Scientist: The target is the Rpn family recombination-promoting nuclease/putative transposase from Thermosynechococcaceae.
Target sequence: MRRDSIFYQLFQQFPTCLFELLPTAPPQAPDYRFESITVKETAFQIDGVFLPPENTTLGIVYFCEVQFQKDEQFYERFFSEIFIYLYRFRHTLANWQAVVIYPNHQTEQSNCTLYESLLNSPQIHRIYLDELAQDETTSLPVQLIQLTVIQPPMAKELAQSIVRRARVEPLPTQQAIQHIPR
Starting minibinder, our first reference: GRYRLRLFDKNGNVLVDVEMDESEFNFKLFAVTLKAVLEIKKTGRAVIEETVRDDDGNESTVYIGSDDDQ

Co-folded model of the target and the binder:
């Protein structure tokens, strides 16, 4: 007889027993119901993953999403994808980080109550592009991203600066990455 | 739309030609400027043309990357 089957039978008969094991219980504990709910996982694809160098054993993975349109179910999807990835690839990882890039605060999902502790974790980074410093010491790729949120009167000046920099500065490209020793 | 962006290569060929409204301008400028940067890395030159139409139908045109004192 499996041990989880015995606990399942106990909780079916005495659902309040769980709350007696906790340091605090809700006042409505006697009214709680124990139920088994089946959730089926479907097709799984993650596009925004940053992997450590190929020869890294137990490296750190970075998940990244860019959200320019408000999606009121974004965090549900985002955390589901992260934890499915961790479940499948945990043996390859020492740790993980997650980054969400928004143009501004208004683009973020309205109700984040379910994810509050996760979002406050040091592993989760929310970046609001309209709060980034706008100066020429930033990298050219970051300046390109800043065009998405800059006020239109200044957009021409920034684009001109980017184009001038592109003529004179070396950029790390796909070709430069291909020459890195393995 | 109120805005038009065109991208030209060093020979004057049109690589990009898009129209948009004000709400799309920043993202379209980001996309066109990225393509310009990649073209500059490949061939040494790219020019962005921005055309703005006001409420009276008057057009003004500005060129980005046209400083070519070579």
């Amino acid at each position: 007889m499996r041990r989880d089957s015995i606990f399942y039978q106990l909780f079916q008969q005495f659902p309040t027993c769980l709350f007696e094991l906790l340091p605090t219980a809700p006042p409505q504990a006697p009214d709680y119901r124990f139920e088994s709910i089946t959730v089926k996982e479907t097709a799984f694809q993650i596009d925004g993953v940053f992997l450590p160098p190929e020869n890294t054993t137990l490296g750190i993975v970075y998940f990244c999403e860019v959200q320019f349109q408000k999606d009121e179910q974004f965090y549900e999807r985002f955390f589901s994808e992260i934890f499915i990835y961790l479940y499948r690839f945990r043996h390859t990882l020492a740790n993980w980080q997650a980054v969400v890039i928004y143009p501004n605060h208004q683009t973020e999902q309205s109700n984040c109550t379910l994810y509050e502790s996760l979002l406050n974790s040091p592993q989760i980074h929310r970046i609001y592009l309209d709060e980034l410093a706008q100066d020429e010491t930033t990298s050219l790729p970051v300046q390109l991203i800043q065009l998405t949120v800059i006020q239109p009167p200044m957009a021409k000046e920034l684009a001109q600066s980017i184009v001038r920099r592109a003529r004179v500065e070396p950029l790390p490209t796909q070709q430069a990455i291909q020459h890195i020793p393995r | 739309g109120r805005y038009r962006l065109r991208l030209f290569d060093k020979n004057g060929n049109v690589l990009v030609d898009v129209e948009m409204d004000e709400s799309e301008f920043n993202f379209k400028l980001f996309a066109v400027t990225l393509k310009a940067v990649l073209e500059i890395k490949k061939t040494g030159r790219a020019v962005i043309e921005e055309t703005v139409r006001d409420d009276d139908g008057n057009e003004s045109t500005v060129y980005i990357g046209s400083d070519d004192d070579q």

Colleague: Every structure and every binding effect we discuss here is computed; none has been measured.

Scientist: Trial 1 combines L29P, F30Y and I48D. In the reference, L29 and F30 are on the binder's helix 1: L29 rests against the target's A155, and F30 against its L144, I145 and T148. I48, on strand 3, only grazes the target's V163. How would you rate these mutations as a modification to the binder's binding?

Colleague: Harmful, most likely, and by a wide margin. The model no longer settles on a dependable placement, so there are no new contacts to read. Proline fits poorly inside a helix, which may be part of the trouble, but the three changes can't be separated. The reference stays.

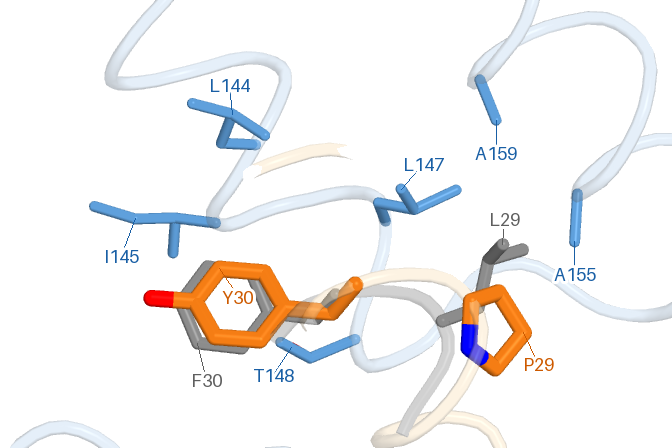
Close-up of F30Y and L29P, with old side chains in gray, new ones in orange and the target's L144, I145, L147, T148, A155 and A159 in blue. These views use one predicted model apiece and draw its polar contacts as dashes; the description keeps to bonds found in a majority of the models.

Scientist: Trial 2 is F25Y with F27M, both on helix 1. F25 has only a slight contact with the target's A155, and F27 a slight one with its T148. Tighter, looser or same binding?

Colleague: Tighter, by prediction. Y25 now lies against the target's P152, and M27 reaches F68 as well as T148. Elsewhere, the binder's T33 gains A159 and its E50 forms a salt bridge with K156, while V37 loses L144. A flexible methionine and an aromatic tyrosine may simply suit these greasy spots, though the pair was tried together. Both mutations enter the reference.

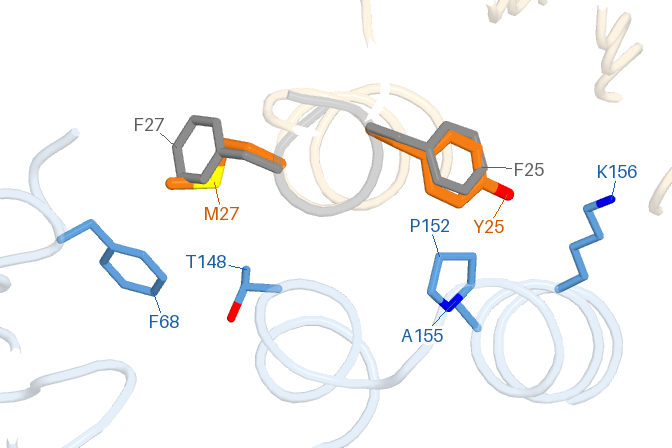
Close-up of F27M and F25Y, with the target's F68, T148, P152, A155 and K156.

Scientist: Trial 3 is L29D plus A46V. L29 now sits against the target's A155 and A159, and A46, in a loop, just brushes its R167. With respect to the target, does this variant bind more tightly than the reference?

Colleague: No; binding is predicted to be far weaker. Again the model finds no trustworthy placement. Putting a charged aspartate where leucine met two alanines is a plausible cause, but A46V came along with it. The reference is unchanged.

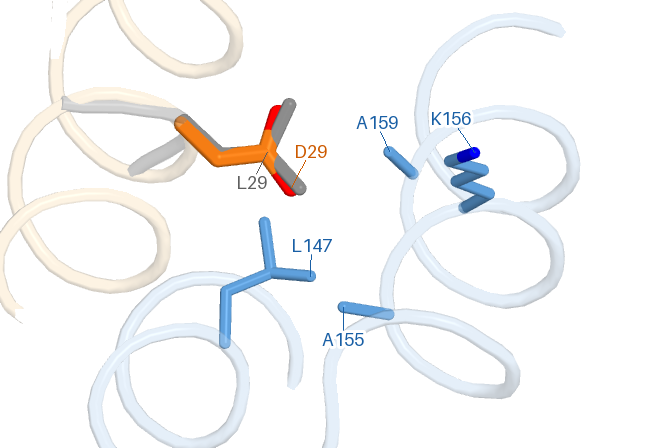
Close-up of L29D, with the target's L147, A155, K156 and A159.

Scientist: Trial 4 is F30M, K35D and V62S. F30, on helix 1, touches the target's L144 and T148. K35, on the same helix, and V62, on strand 4, have no steady contact with the target. Do these mutations undermine what the reference already does well?

Colleague: No, the predictions say they build on it. M30 keeps L144 and T148 and adds the target's L147. S62 hydrogen-bonds to K156, and D35 still touches nothing. Methionine's flexibility may help it fit among those side chains, and a polar serine suits a lysine neighbor, but the credit can't be divided. All three join the reference.

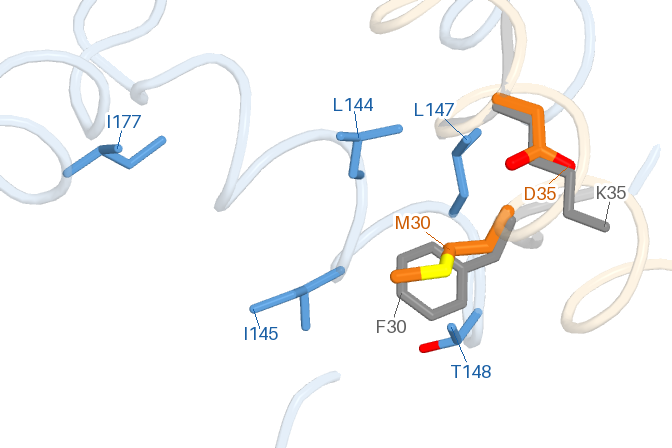
Close-up of F30M and K35D, with the target's L144, I145, L147, T148 and I177.

Scientist: Trial 5 is L29F with L38F, both on helix 1. L29 rests against the target's A155 and A159, while L38 has no steady contact. Is the effect on affinity positive, negative or null?

Colleague: Negative, by prediction. F29 swaps A155 for L147 while keeping A159, and F38 picks up the target's I177, but the binder's T33 loses A159. The bulkier ring at 29 may crowd a spot lined by small alanines. The reference stays as it was.

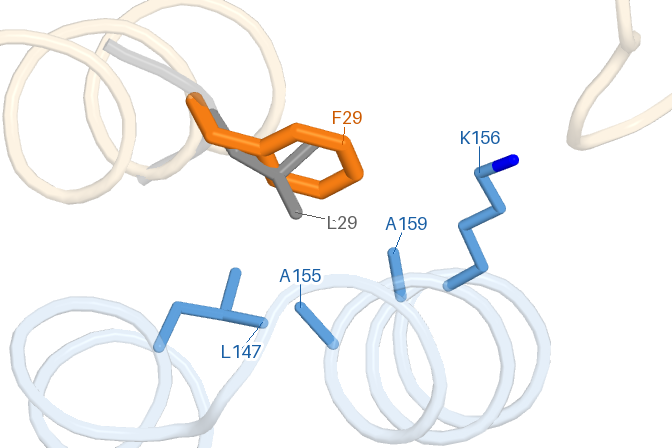
Close-up of L29F, with the target's L147, A155, K156 and A159.

Scientist: Trial 6 is N26F, G65F and D68E. N26, on helix 1, uses its side chain to hydrogen-bond to the backbone of the target's L147 and I150, and also sits against T148. G65, on strand 4, makes backbone hydrogen bonds to Q160 and R167. D68, in a loop, has no steady contact. How do you rate it?

Colleague: Harmful, most likely. F26 covers T148, P152 and A155 but gives up both hydrogen bonds. F65 lies over Q160, V163, R164 and R167, and E68 still touches nothing. The binder's D69 gains a hydrogen bond to Q160, while Y25 loses P152 and S62 loses K156. Phenylalanine can't replace asparagine's polar contacts, a likely part of the cost. The reference holds.

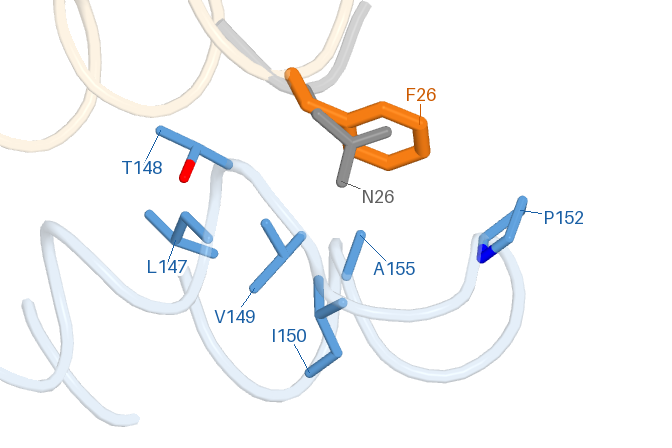
Close-up of N26F, with the target's L147, T148, V149, I150, P152 and A155.

Scientist: Trial 7 is L34F and I40V, on helix 1. L34 meets the target's L144; I40 meets its V163, A166 and R167. What's your verdict: tighter, looser or same?

Colleague: Same, as far as the predictions can tell. F34 keeps L144 and extends to the target's I6, Q9, L10 and Q13, while V40 loses V163. The larger ring's gains may be offset by the smaller valine, but the contacts don't prove it. The reference is kept.

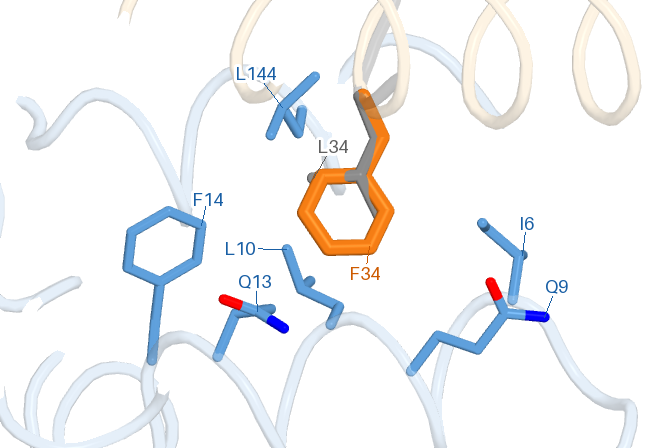
Close-up of L34F, the old binder laid onto the new pose, with the target's I6, Q9, L10, Q13, F14 and L144.

Scientist: Trial 8 is L29V, L38Y and I64Y. L29 covers the target's A155 and A159, and L38 touches nothing steadily. I64, on strand 4, covers K156, A159, Q160 and V163. Does this variant bind more tightly than the reference?

Colleague: No; it is predicted to be far weaker. V29 meets only the target's L147, Y38 still has no steady contact, and Y64 keeps just K156 and A159. The binder's M30 also loses L147, and E50 loses its salt bridge with K156. Valine is shorter than leucine, which may explain the lost alanines. The reference doesn't move.

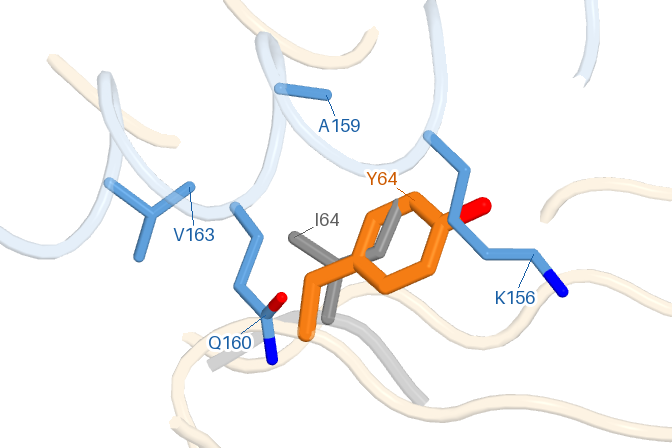
Close-up of I64Y, with the target's K156, A159, Q160 and V163.

Scientist: Trial 9 is V37F with K41T, on helix 1. V37 sits against the target's A166 and L171. K41 hydrogen-bonds through its side chain to the backbone of A166 and E169, and lies along L171. Does the pair undermine what the reference does well?

Colleague: Yes, by prediction it does. F37 keeps its contacts and adds the target's L140, but T41 manages only faint contact with A166, P170 and Q174. Threonine is probably too short to do lysine's job, though F37 could also contribute. The reference remains.

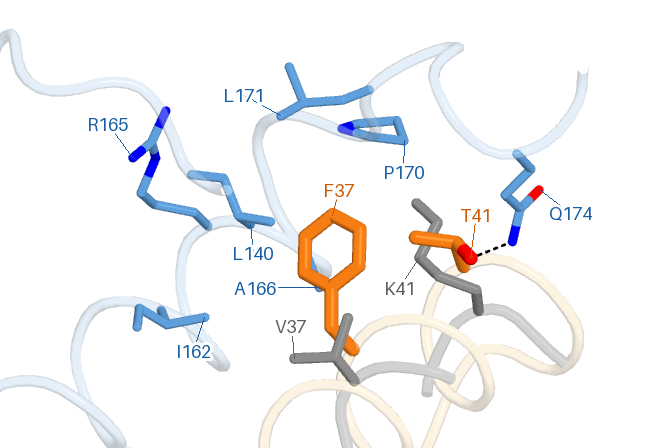
Close-up of V37F and K41T, with the target's L140, I162, R165, A166, P170, L171 and Q174.

Scientist: Trial 10 is E50K, S62R and I64L. E50, on strand 3, forms a salt bridge with the target's K156, and S62 hydrogen-bonds to that same lysine. I64 covers K156, A159, Q160 and V163. Positive, negative or null for affinity?

Colleague: Negative, by prediction. K50 merely grazes K156, R62 lies against it, and L64 keeps only K156 and Q160. The binder's R45 also ends up near the target's R167, like charge facing like. Added positive charge beside a lysine is the likely problem. The reference stands.

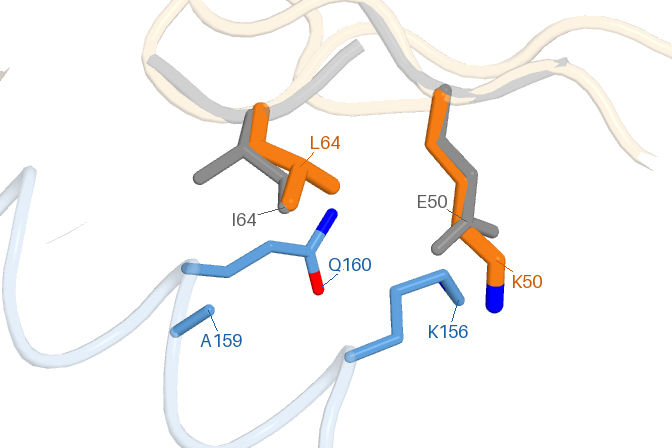
Close-up of I64L and E50K, the old binder laid onto the new pose, with the target's K156, A159 and Q160.

Scientist: Trial 11 is N26I and M30F, on helix 1. N26 holds the backbone of the target's L147 and I150 and touches T148; M30 touches L144, L147 and T148. Your rating?

Colleague: Harmful, most likely. I26 reaches T148 and P152 without the hydrogen bonds, and F30 loses L147, though the binder's L29 picks it up. Y25 loses P152. A greasy isoleucine can't make asparagine's polar contacts, which may account for some of the loss. The reference stays put.

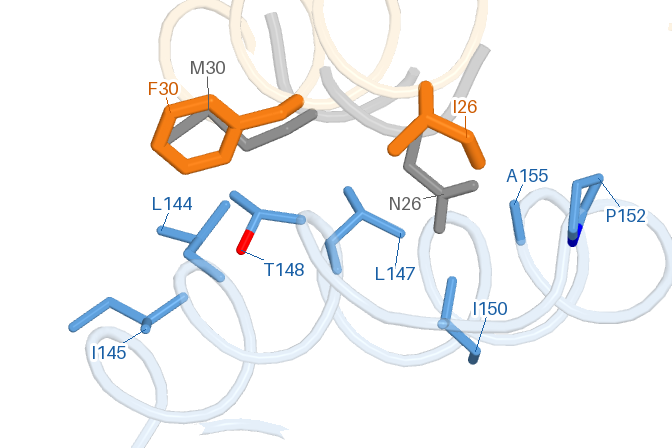
Close-up of N26I and M30F, with the target's L144, L147, T148, I145, I150, P152 and A155.

Scientist: Trial 12 is I64S and D68S. I64 covers the target's K156, A159, Q160 and V163; D68 touches nothing steadily. Tighter, looser or same?

Colleague: Same, by prediction. S64 keeps only Q160, and S68 touches nothing. E50 loses its salt bridge with K156, while the binder's Y63 gains a backbone hydrogen bond to Q160. With so much contact lost, the contacts don't explain why binding seems to hold. The reference isn't replaced.

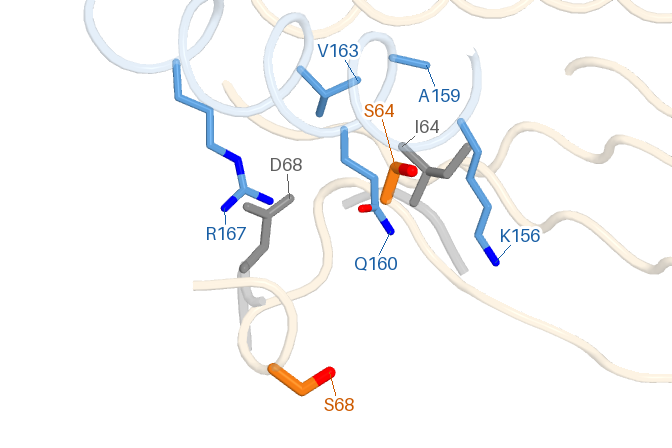
Close-up of I64S and D68S, with the target's K156, A159, Q160, V163 and R167.

Scientist: Trial 13 is Y25R and I64Q. Y25 lies against the target's P152, and I64 covers the same four residues as before. Is it a tighter binder than the reference?

Colleague: No; the prediction is much weaker binding. R25 only skims P152, Q64 only skims Q160, and S62 loses its hydrogen bond to K156. Trading an aromatic and a greasy side chain for polar ones probably costs contact at both places. The reference is retained.

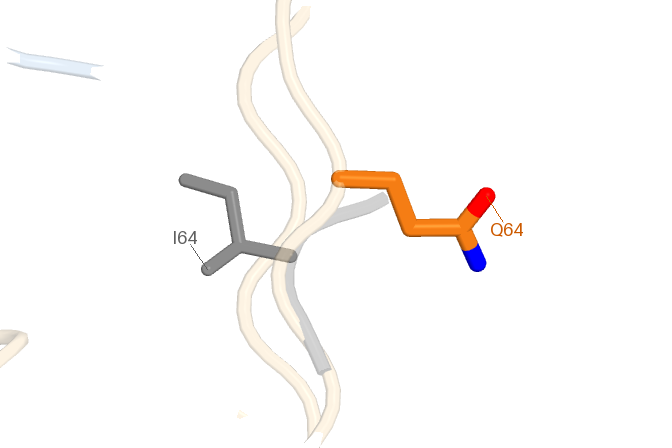
Close-up of I64Q, the old binder laid onto the new pose, with no target residue close enough to be drawn.

Scientist: Trial 14 is N26T, I64Q and D68E. N26 bonds to the backbone of the target's L147 and I150, I64 covers its four residues, and D68 is free of steady contact. Does this undermine the reference's strengths?

Colleague: Yes, by prediction. T26 hydrogen-bonds to the backbone of T148 instead, Q64 keeps only Q160, and E68 touches nothing. The binder's D69 does gain a salt bridge with R167. Threonine is polar but shorter than asparagine, so it may not reach the same partners. The reference persists.

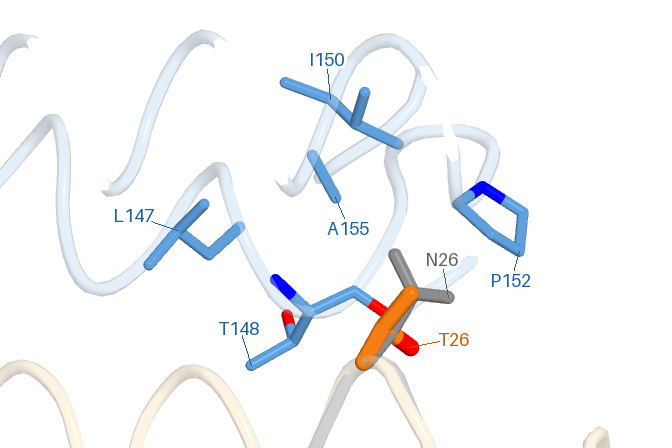
Close-up of N26T, the old binder laid onto the new pose, with the target's L147, T148, I150, P152 and A155.

Scientist: Trial 15 is M27F, L34I and S62D. M27 touches the target's F68 and T148, L34 touches L144, and S62 hydrogen-bonds to K156. Positive, negative or null?

Colleague: Negative, by prediction. Yet F27 keeps both contacts, I34 adds the target's I177, and D62 forms a salt bridge with K156. The contacts don't explain the loss. The reference carries on.

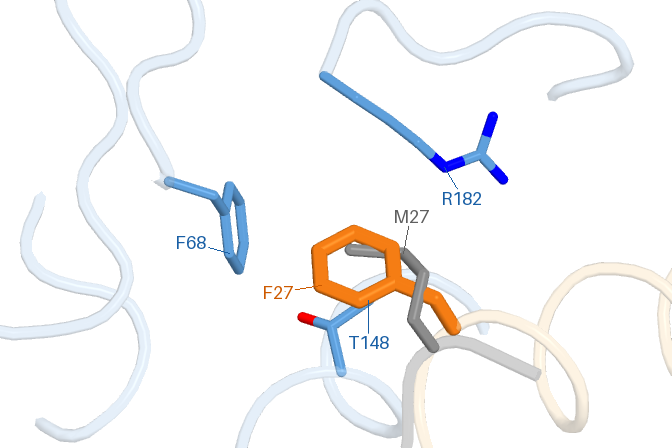
Close-up of M27F, with the target's F68, T148 and R182.

Scientist: Trial 16 is D35Y, K41Y and G65Y. D35, on helix 1, has no steady contact. K41 bonds to the backbone of the target's A166 and E169 and lies along L171. G65 makes backbone hydrogen bonds to Q160 and R167. How do you rate it?

Colleague: Beneficial, most likely. Y41 gives up the hydrogen bonds but covers A166, L171 and P172. Y65 lies against V163 and R164 and hydrogen-bonds to R167, while Y35 touches nothing. S62 loses K156, and I64 loses A159 and Q160 as packing partners but gains a backbone hydrogen bond to Q160. Tyrosine's mix of aromatic surface and polarity may suit these places, though no single mutation earns the credit. All three enter the reference.

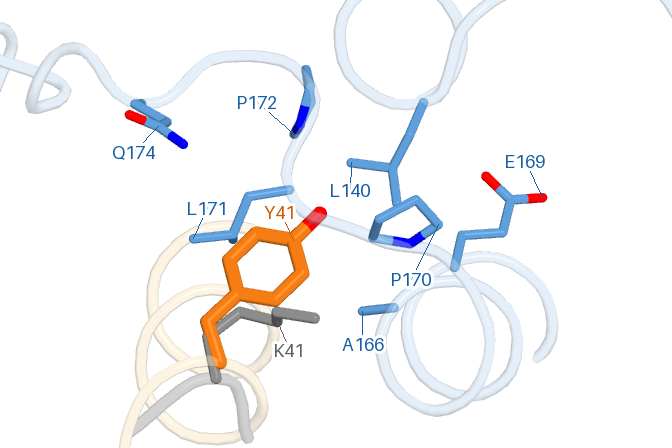
Close-up of K41Y, with the target's L140, A166, E169, P170, L171, P172 and Q174.

Scientist: So which design is the overall best?

Colleague: This last reference, predicted to bind far better than the start.
Final design: GRYRLRLFDKNGNVLVDVEMDESEYNMKLMAVTLYAVLEIYKTGRAVIEETVRDDDGNESTSYIYSDDDQ

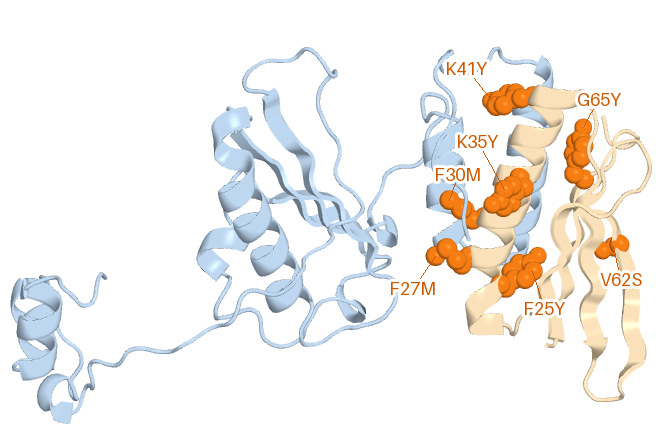
The whole final complex, with the target pale blue, the binder pale orange and the side chains that differ from the start as orange spheres.

Scientist: What does this target want from a binder?

Colleague: The predictions favor a greasy helix 1. L29, M30, L34, V37 and I40, with T33 among them, cover the target's L140, L144, L147, A155, A159 and A166. Leucine looks best at 29: proline, aspartate, phenylalanine and valine all appeared in losing trials, though never alone. Methionine is favored at 27 and 30, and tyrosine at 25, against P152.

Scientist: And the polar positions?

Colleague: Keep N26 for its hydrogen bonds to the target's backbone; phenylalanine, isoleucine and threonine all came with weaker predictions. Keep an acid at 50 facing K156, and avoid adding positive charge there. At 41, tyrosine is favored and lysine serviceable, but threonine looks too small. At 65, tyrosine came with a gain and phenylalanine with a loss, so a polar group near R167 may matter.

Scientist: Where is the advice weakest?

Colleague: At 64, where serine held even but leucine, tyrosine and glutamine sat in losing trials, and at 62, where even a salt bridge didn't bring a gain. Most mutations came in groups, so these are leanings, and whether any of these designs really binds is unknown.